The target is a substrate-binding domain-containing protein from Enterococcus avium.

Target sequence: MLNIDPDKQNFLKLIETYLTENPKIDGIFCINDSIALETMLVLRQLNKSVPKDIKIIGFDDTPAAKYAFPPLSSVKQDTDKIAKVAVDNLLNLILHPNETDQLLIVPVSLISRQSTNKP

Starting binder: HKHLRPVILFQIDDDDDDDDEELLERIVQFMNVAQRLLANGIKVMKAKIMGREYVIEIYEEDDDDDEIIIVIIKRRHN

Modelled complex:
């Protein structure tokens, strides 16, 4: 069993439940690198390989992402650009909920590592 | 008040597609918008992302200090 902050135990149990109920899910985007790393441990207990069975992305690109096993892909943000693109994209989704075939350049950098790349 | 913590569970369903990184970047956008979709009563929608059809389902879960939003993005052509 993981040595997990109690606040994170409920979150990780929810993720496990949703993964079990949706077995074709093959990717998870977590709100930060810490949760992504703990999710990778849960996936091991479920006998799922990263990235082969499930790809994982974290957020903030902390130093811990580089030392994960496998190394964790993570989002590095530009706060001003993220806010602008998020507002523009949200307005488009609200105004045109059935028309989402619009190319948007995400203002963040996805730092690709082995948690999302093919072996 | 409570902090919203969206998490995205998604289906890519393509091991050899060079477009996977661009698809992942598009999916990341939903982390920032899930709160506003839910506030406008949107819990299920269809989307076409890079020519692939998806159903997007948004669930709200309550925790002591946080409101957790689970966004599930599933392929329709399986």
């Amino acid at each position: 069993m993981l040595n997990i902050d109690p606040d994170k135990q409920n979150f990780l149990k929810l993720i496990e439940t949703y993964l079990t109920e949706n077995p074709k899910i093959d990717g998870i985007f977590c709100i930060n690198d810490s949760i992504a790393l703990e999710t990778m441990l849960v996936l091991r207990q479920l006998n799922k390989s990263v990235p082969k069975d499930i790809k994982i992305i974290g957020f903030d690109d902390t130093p811990a992402a580089k030392y994960a096993f496998p190394p964790l892909s993570s989002v590095k943000q530009d706060t001003d650009k993220i806010a602008k693109v998020a507002v523009d994209n949200l307005l488009n989704l609200i105004l045109h909920p059935n028309e989402t075939d619009q190319l948007l350049i995400v203002p963040v950098s996805l730092i690709s590592r082995q948690s999302t790349n093919k072996p | 008040h409570k902090h919203l913590r969206p998490v995205i569970l998604f289906q890519i369903d393509d091991d050899d597609d060079d477009d996977d990184e661009e698809l992942l970047e598009r999916i990341v956008q939903f982390m920032n918008v899930a709160q506003r979709l839910l506030a406008n009563g949107i819990k299920v929608m269809k989307a076409k992302i890079m020519g692939r059809e998806y159903v997007i389902e948004i669930y709200e879960e309550d925790d002591d200090d946080d409101e957790i939003i689970i966004v599930i993005i599933k392929r329709r052509h399986n």

All structures here are computed predictions, and all outcomes come from scoring their interfaces, not from measurement.

Q: What comes of swapping the binder's isoleucine 27 to valine and aspartate 65 to asparagine?

A: This candidate scores above the start, and both swaps are kept. The pose shifts, and helix residue Val27 rests against target Phe29, a hydrophobic pairing isoleucine did not sustain. Loop residue Asn65 grazes target Asp7, where removing a negative charge may help.

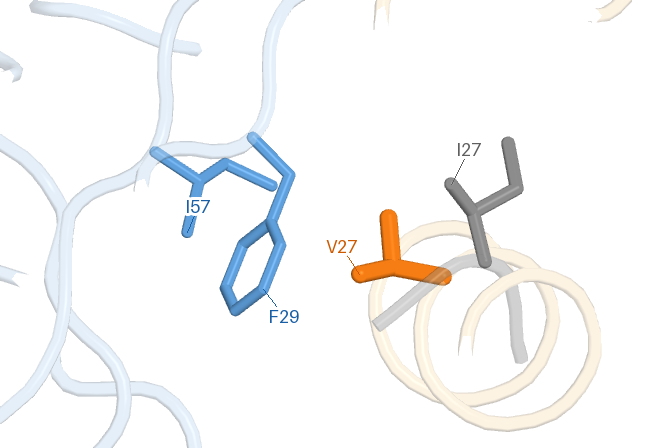
Isoleucine 27 to valine near target Phe29 and Ile57, with the old side chain gray, the new orange and target residues blue. In every panel, a dashed line is a polar contact in that particular model; only those that persist from model to model count as bonds in the text.

Q: How do arginine 5 to lysine, glutamate 61 to phenylalanine and lysine 74 to glutamate fare?

A: They score far below the best design so far. Binder position 5 leaves target Phe11, while positions 61 and 74 lose hydrogen bonds to target Tyr18 and Asn22. Any of these losses could contribute.

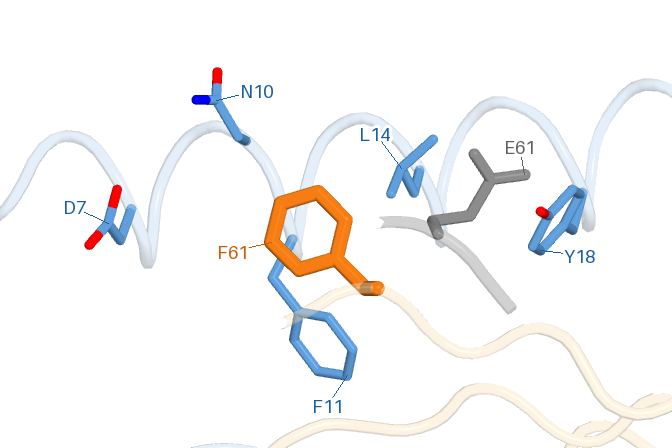
Glutamate 61 to phenylalanine, with target Leu14 and Tyr18.

Q: What about valine 7 to leucine with glutamate 61 to aspartate?

A: The pair is inferior by the score. In the binder's first strand, Leu7 trades target Ile15 for Ile28 and Cys30. Binder Asp61, perhaps too short, no longer reaches target Leu14 or Tyr18.

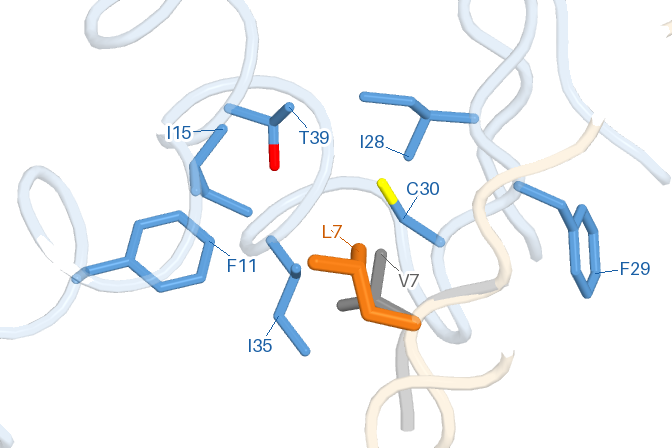
Valine 7 to leucine among target Phe11, Ile15, Ile28 and Cys30.

Q: What follows from phenylalanine 10 to arginine, aspartate 14 to glutamate and tyrosine 59 to arginine?

A: The candidate is far inferior by the score, with no reliable placement. Binder Phe10 had lain along target Gly27 to Phe29, and binder Tyr59 against target Tyr18. Charged replacements probably suit these largely nonpolar surfaces poorly.

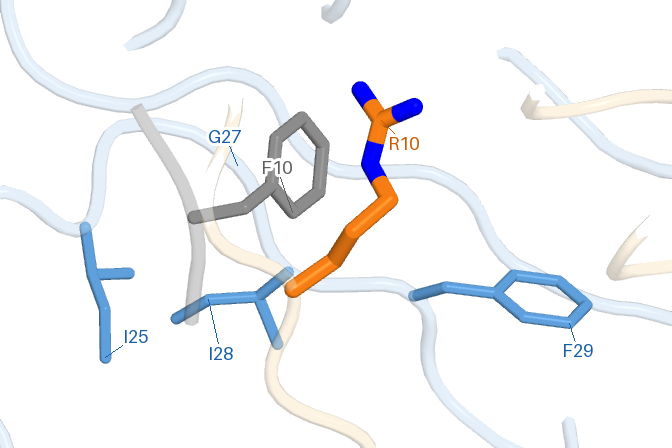
Phenylalanine 10 to arginine, with target Gly27, Ile28 and Phe29.

Q: How does glutamate 61 to aspartate do alongside isoleucine 72 to valine?

A: The combination scores far below the best design so far. Binder Asp61 hydrogen-bonds to target Asn10 but abandons Leu14 and Tyr18, and binder Val72 only brushes that tyrosine. Shortening both side chains may leave this target helix poorly covered.

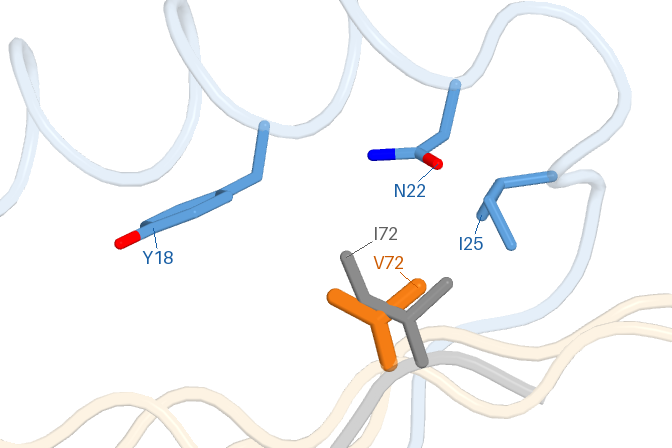
Isoleucine 72 to valine, with target Tyr18, Asn22 and Ile25.

Q: And arginine 5 to glutamate, isoleucine 12 to valine and isoleucine 72 to phenylalanine?

A: These are far inferior by the score, and the pose is uncertain. The original residues touched target Phe11, the Asp26 region and Tyr18, respectively. Reversed charge, shorter reach or added bulk could each be responsible.

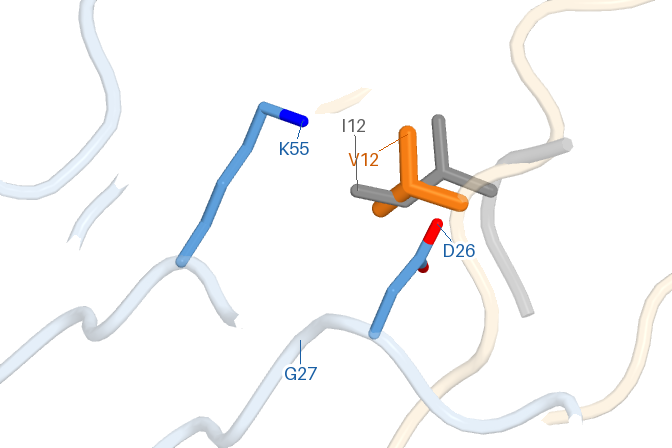
Isoleucine 12 to valine, with target Asp26, Gly27 and Lys55.

Q: Where do isoleucine 12 to methionine and isoleucine 72 to lysine land?

A: They score far below the best design so far, without a dependable pose. Flexible methionine may fit less snugly by target Asp26, and lysine brings charge to a hydrophobic contact with target Tyr18.

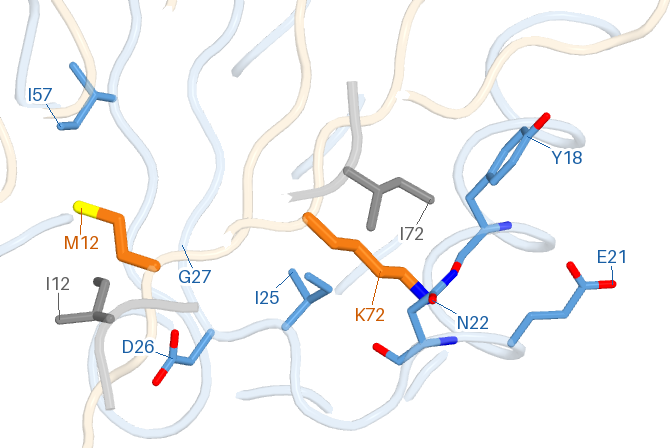
Isoleucine 12 to methionine and isoleucine 72 to lysine, laid onto the earlier pose by target Tyr18 and Asp26.

Q: What happens with proline 6 to tyrosine, isoleucine 8 to valine and isoleucine 72 to valine?

A: The candidate is superior by the score, and all three swaps carry forward. Unlike proline, Tyr6 has a backbone NH, and it forms a backbone hydrogen bond with target Ile31, while binder Val8 preserves the one with target Phe29. Binder Arg5 gains a salt bridge to target Glu38. The longer strand pairing plausibly outweighs reduced contact with target Tyr18, though no swap is tested alone.

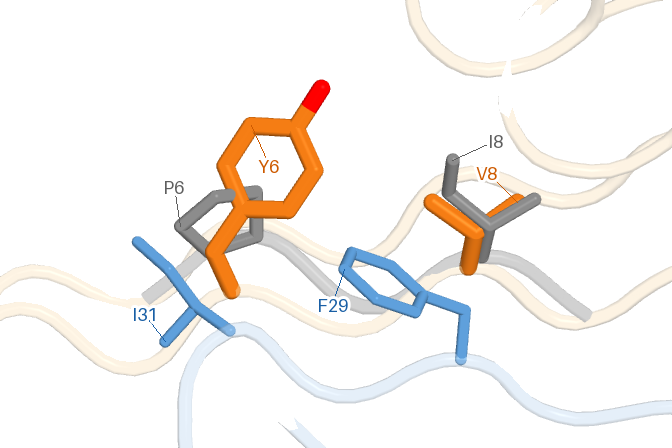
Proline 6 to tyrosine and isoleucine 8 to valine, with target Phe29 and Ile31.

Q: How do methionine 31 to glutamine and isoleucine 73 to methionine compare?

A: They score below the new best design so far. Binder Gln31 still meets target Phe29, but its polar amide probably suits the ring less well. Position 73 remains peripheral. The pose shifts, and binder Asp20 exchanges hydrogen bonds to target Ser112 and Thr116 for a salt bridge to target Lys55.

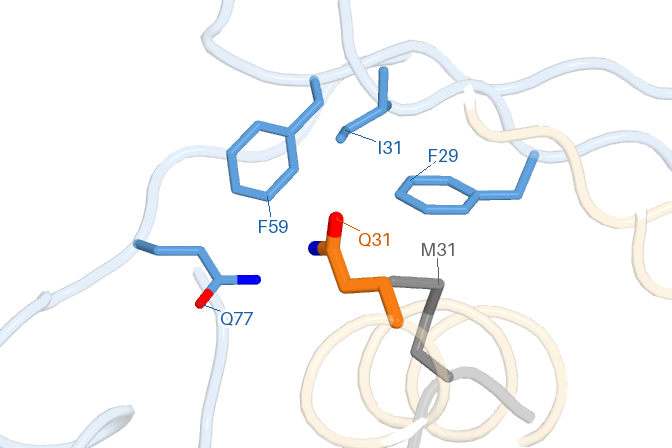
Methionine 31 to glutamine by target Phe29 and Ile31, with the old binder laid onto the new pose.

Q: What is the effect of histidine 3 to arginine and aspartate 63 to serine?

A: The score is about level, so neither is kept. Binder Arg3 gains a salt bridge to target Asp5, and Ser63 replaces a like-charge encounter with a hydrogen bond to target Asp7. These favorable-looking contacts do not explain the tie.

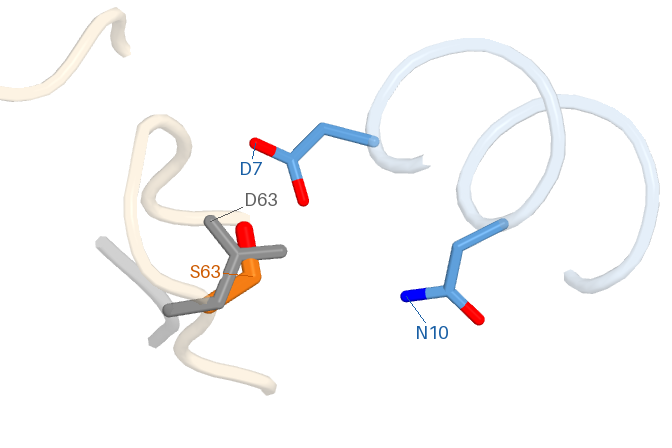
Aspartate 63 to serine, with target Asp7 and Asn10.

Q: What about arginine 5 to leucine, leucine 9 to phenylalanine and aspartate 20 to phenylalanine?

A: By the score, this candidate is inferior. In a shifted pose, binder Phe9 additionally reaches target Ile15 and Tyr18, but the other swaps forfeit the salt bridge to target Glu38 and position 20's hydrogen bonds. Extra hydrophobic contact apparently does not compensate.

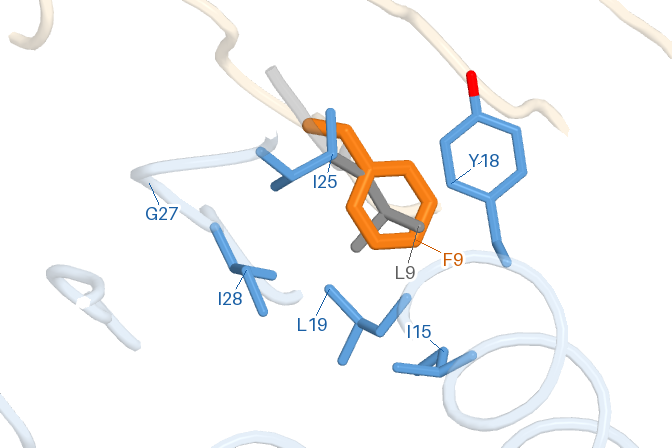
Leucine 9 to phenylalanine among target Ile15, Tyr18, Leu19 and Ile28.

Q: How do valine 7 to alanine and valine 8 to serine fare?

A: They roughly tie with the best design so far, which stays. Both side chains lose packing, but binder Ser8 retains the backbone bond to target Phe29, and neighboring binder residues gain contacts that may make up the difference.

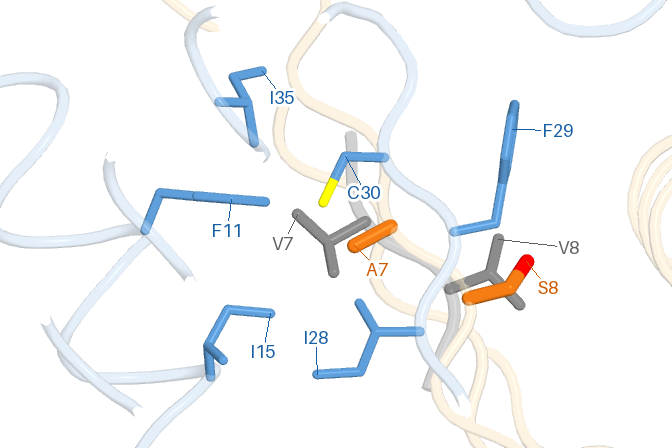
Valine 7 to alanine and valine 8 to serine, with target Phe11, Ile15 and Phe29.

Q: What comes of phenylalanine 10 to threonine and aspartate 66 to arginine?

A: The result scores far below the best design so far. Binder Thr10 keeps its backbone bonds but leaves target Ile28, and binder Arg66 loses touch with target Asp7. The pose shifts and other first-strand packing disappears, suggesting that the aromatic ring helps seat the strand.

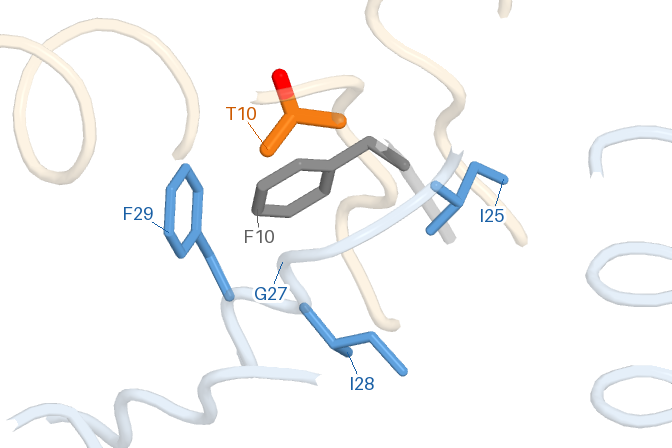
Phenylalanine 10 to threonine, with target Gly27, Ile28 and Phe29.

Q: And leucine 4 to alanine with aspartate 13 to threonine?

A: This pair is inferior by the score. Binder loop residue Thr13 gains hydrogen bonds to target Asp26, but the small Ala4 no longer covers target Ile31. That loss, or hydrogen bonds broken elsewhere, may outweigh the gain.

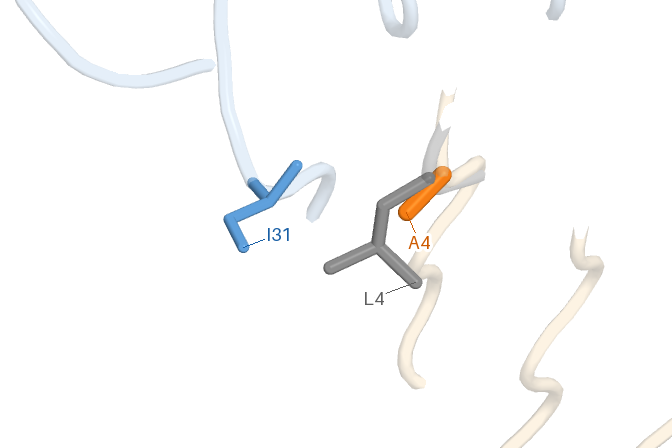
Leucine 4 to alanine, with target Ile31.

Q: Where do leucine 9 to lysine, methionine 31 to phenylalanine and glutamate 61 to glutamine lead?

A: They score far below the best design so far, and no trustworthy pose emerges. Binder Leu9 had nestled among target Leu19, Ile25 and Ile28. Burying a charge there is a likely cost, though the other swaps may contribute.

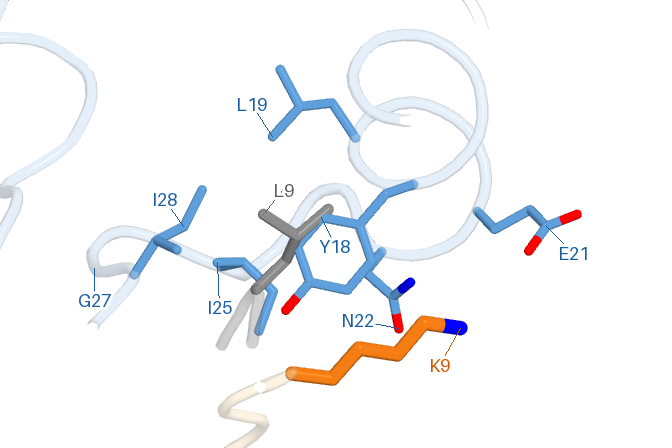
Leucine 9 to lysine, with target Leu19, Ile25 and Ile28.

Q: What happens with arginine 5 to alanine and leucine 24 to methionine?

A: The candidate scores below the best design so far. Binder Ala5 gives up arginine's packing against target Phe11 and its salt bridge to Glu38. In the binder's helix, Met24 trades target Val108 and Ser109 for Leu110. Either change could matter.

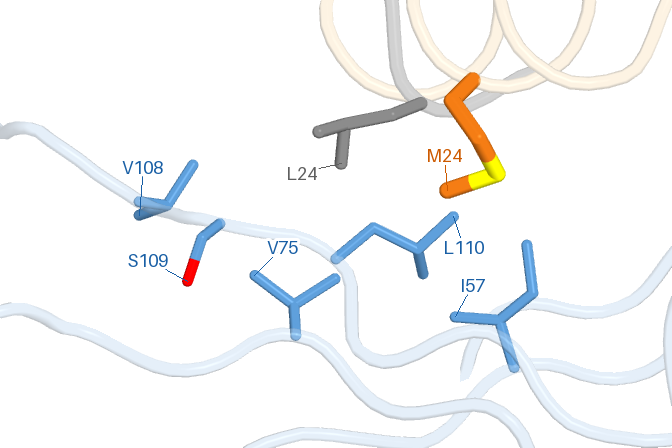
Leucine 24 to methionine, with target Val108, Ser109 and Leu110.

Q: How do valine 7 to glutamate, aspartate 13 to asparagine and isoleucine 70 to leucine compare?

A: They are far inferior by the score. Binder Glu7 hydrogen-bonds to target Thr39, but its charge sits among the target's nonpolar Phe11, Ile15 and Ile35, probably at a cost. The pose shifts, binder Leu70 loses target Ile15, and binder Asn13 makes no lasting contact.

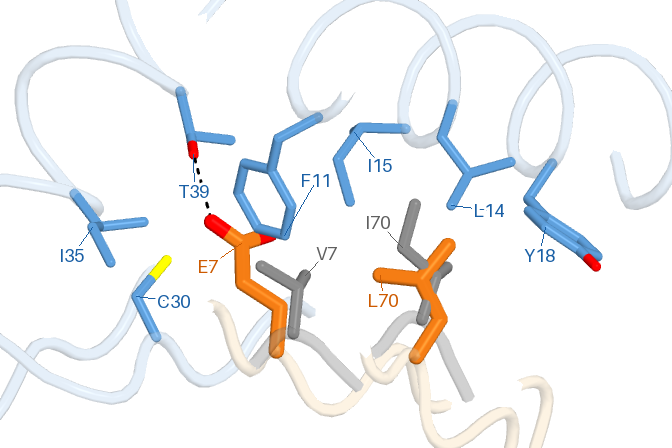
Valine 7 to glutamate and isoleucine 70 to leucine, with target Phe11, Ile15, Tyr18 and Thr39.

The best design overall scores far above the start. It carries proline 6 to tyrosine, isoleucine 8 to valine, isoleucine 27 to valine, aspartate 65 to asparagine and isoleucine 72 to valine.

Final binder: HKHLRYVVLFQIDDDDDDDDEELLERVVQFMNVAQRLLANGIKVMKAKIMGREYVIEIYEEDDDNDEIIIVVIKRRHN

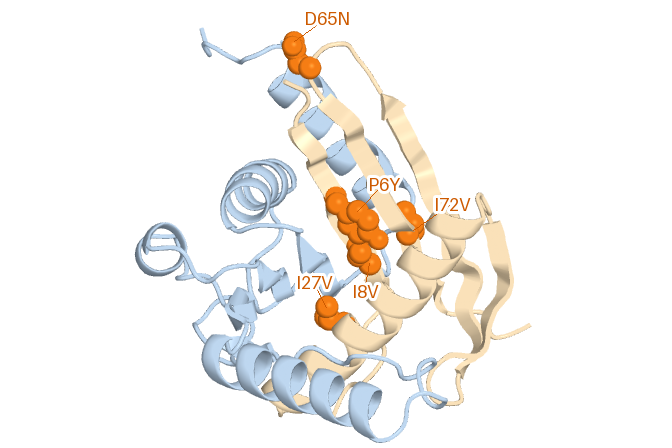
The final complex, with the target pale blue, the binder pale orange and side chains that differ from the start as orange spheres.

The predictions favor a binder whose first strand pairs with target Asp26 to Ile31 through the backbone of positions 6, 8 and 10, with no proline at 6. Along that strand, they favor leucine at 4, arginine at 5, a small nonpolar residue at 7, leucine at 9, phenylalanine at 10 and isoleucine at 12, while position 8 tolerates serine. Around it, they favor nonpolar binder residues 27 and 31 against target Phe29, a hydrogen-bonding residue 20 near target Ser112 and Thr116, and binder Tyr59, Glu61, Ile68 and Ile70 along the target helix bearing Phe11 and Tyr18. Because the swaps come in groups, these preferences are inferences. The strongest warnings are against charge at binder positions 7 and 9 and against losing the ring at 10.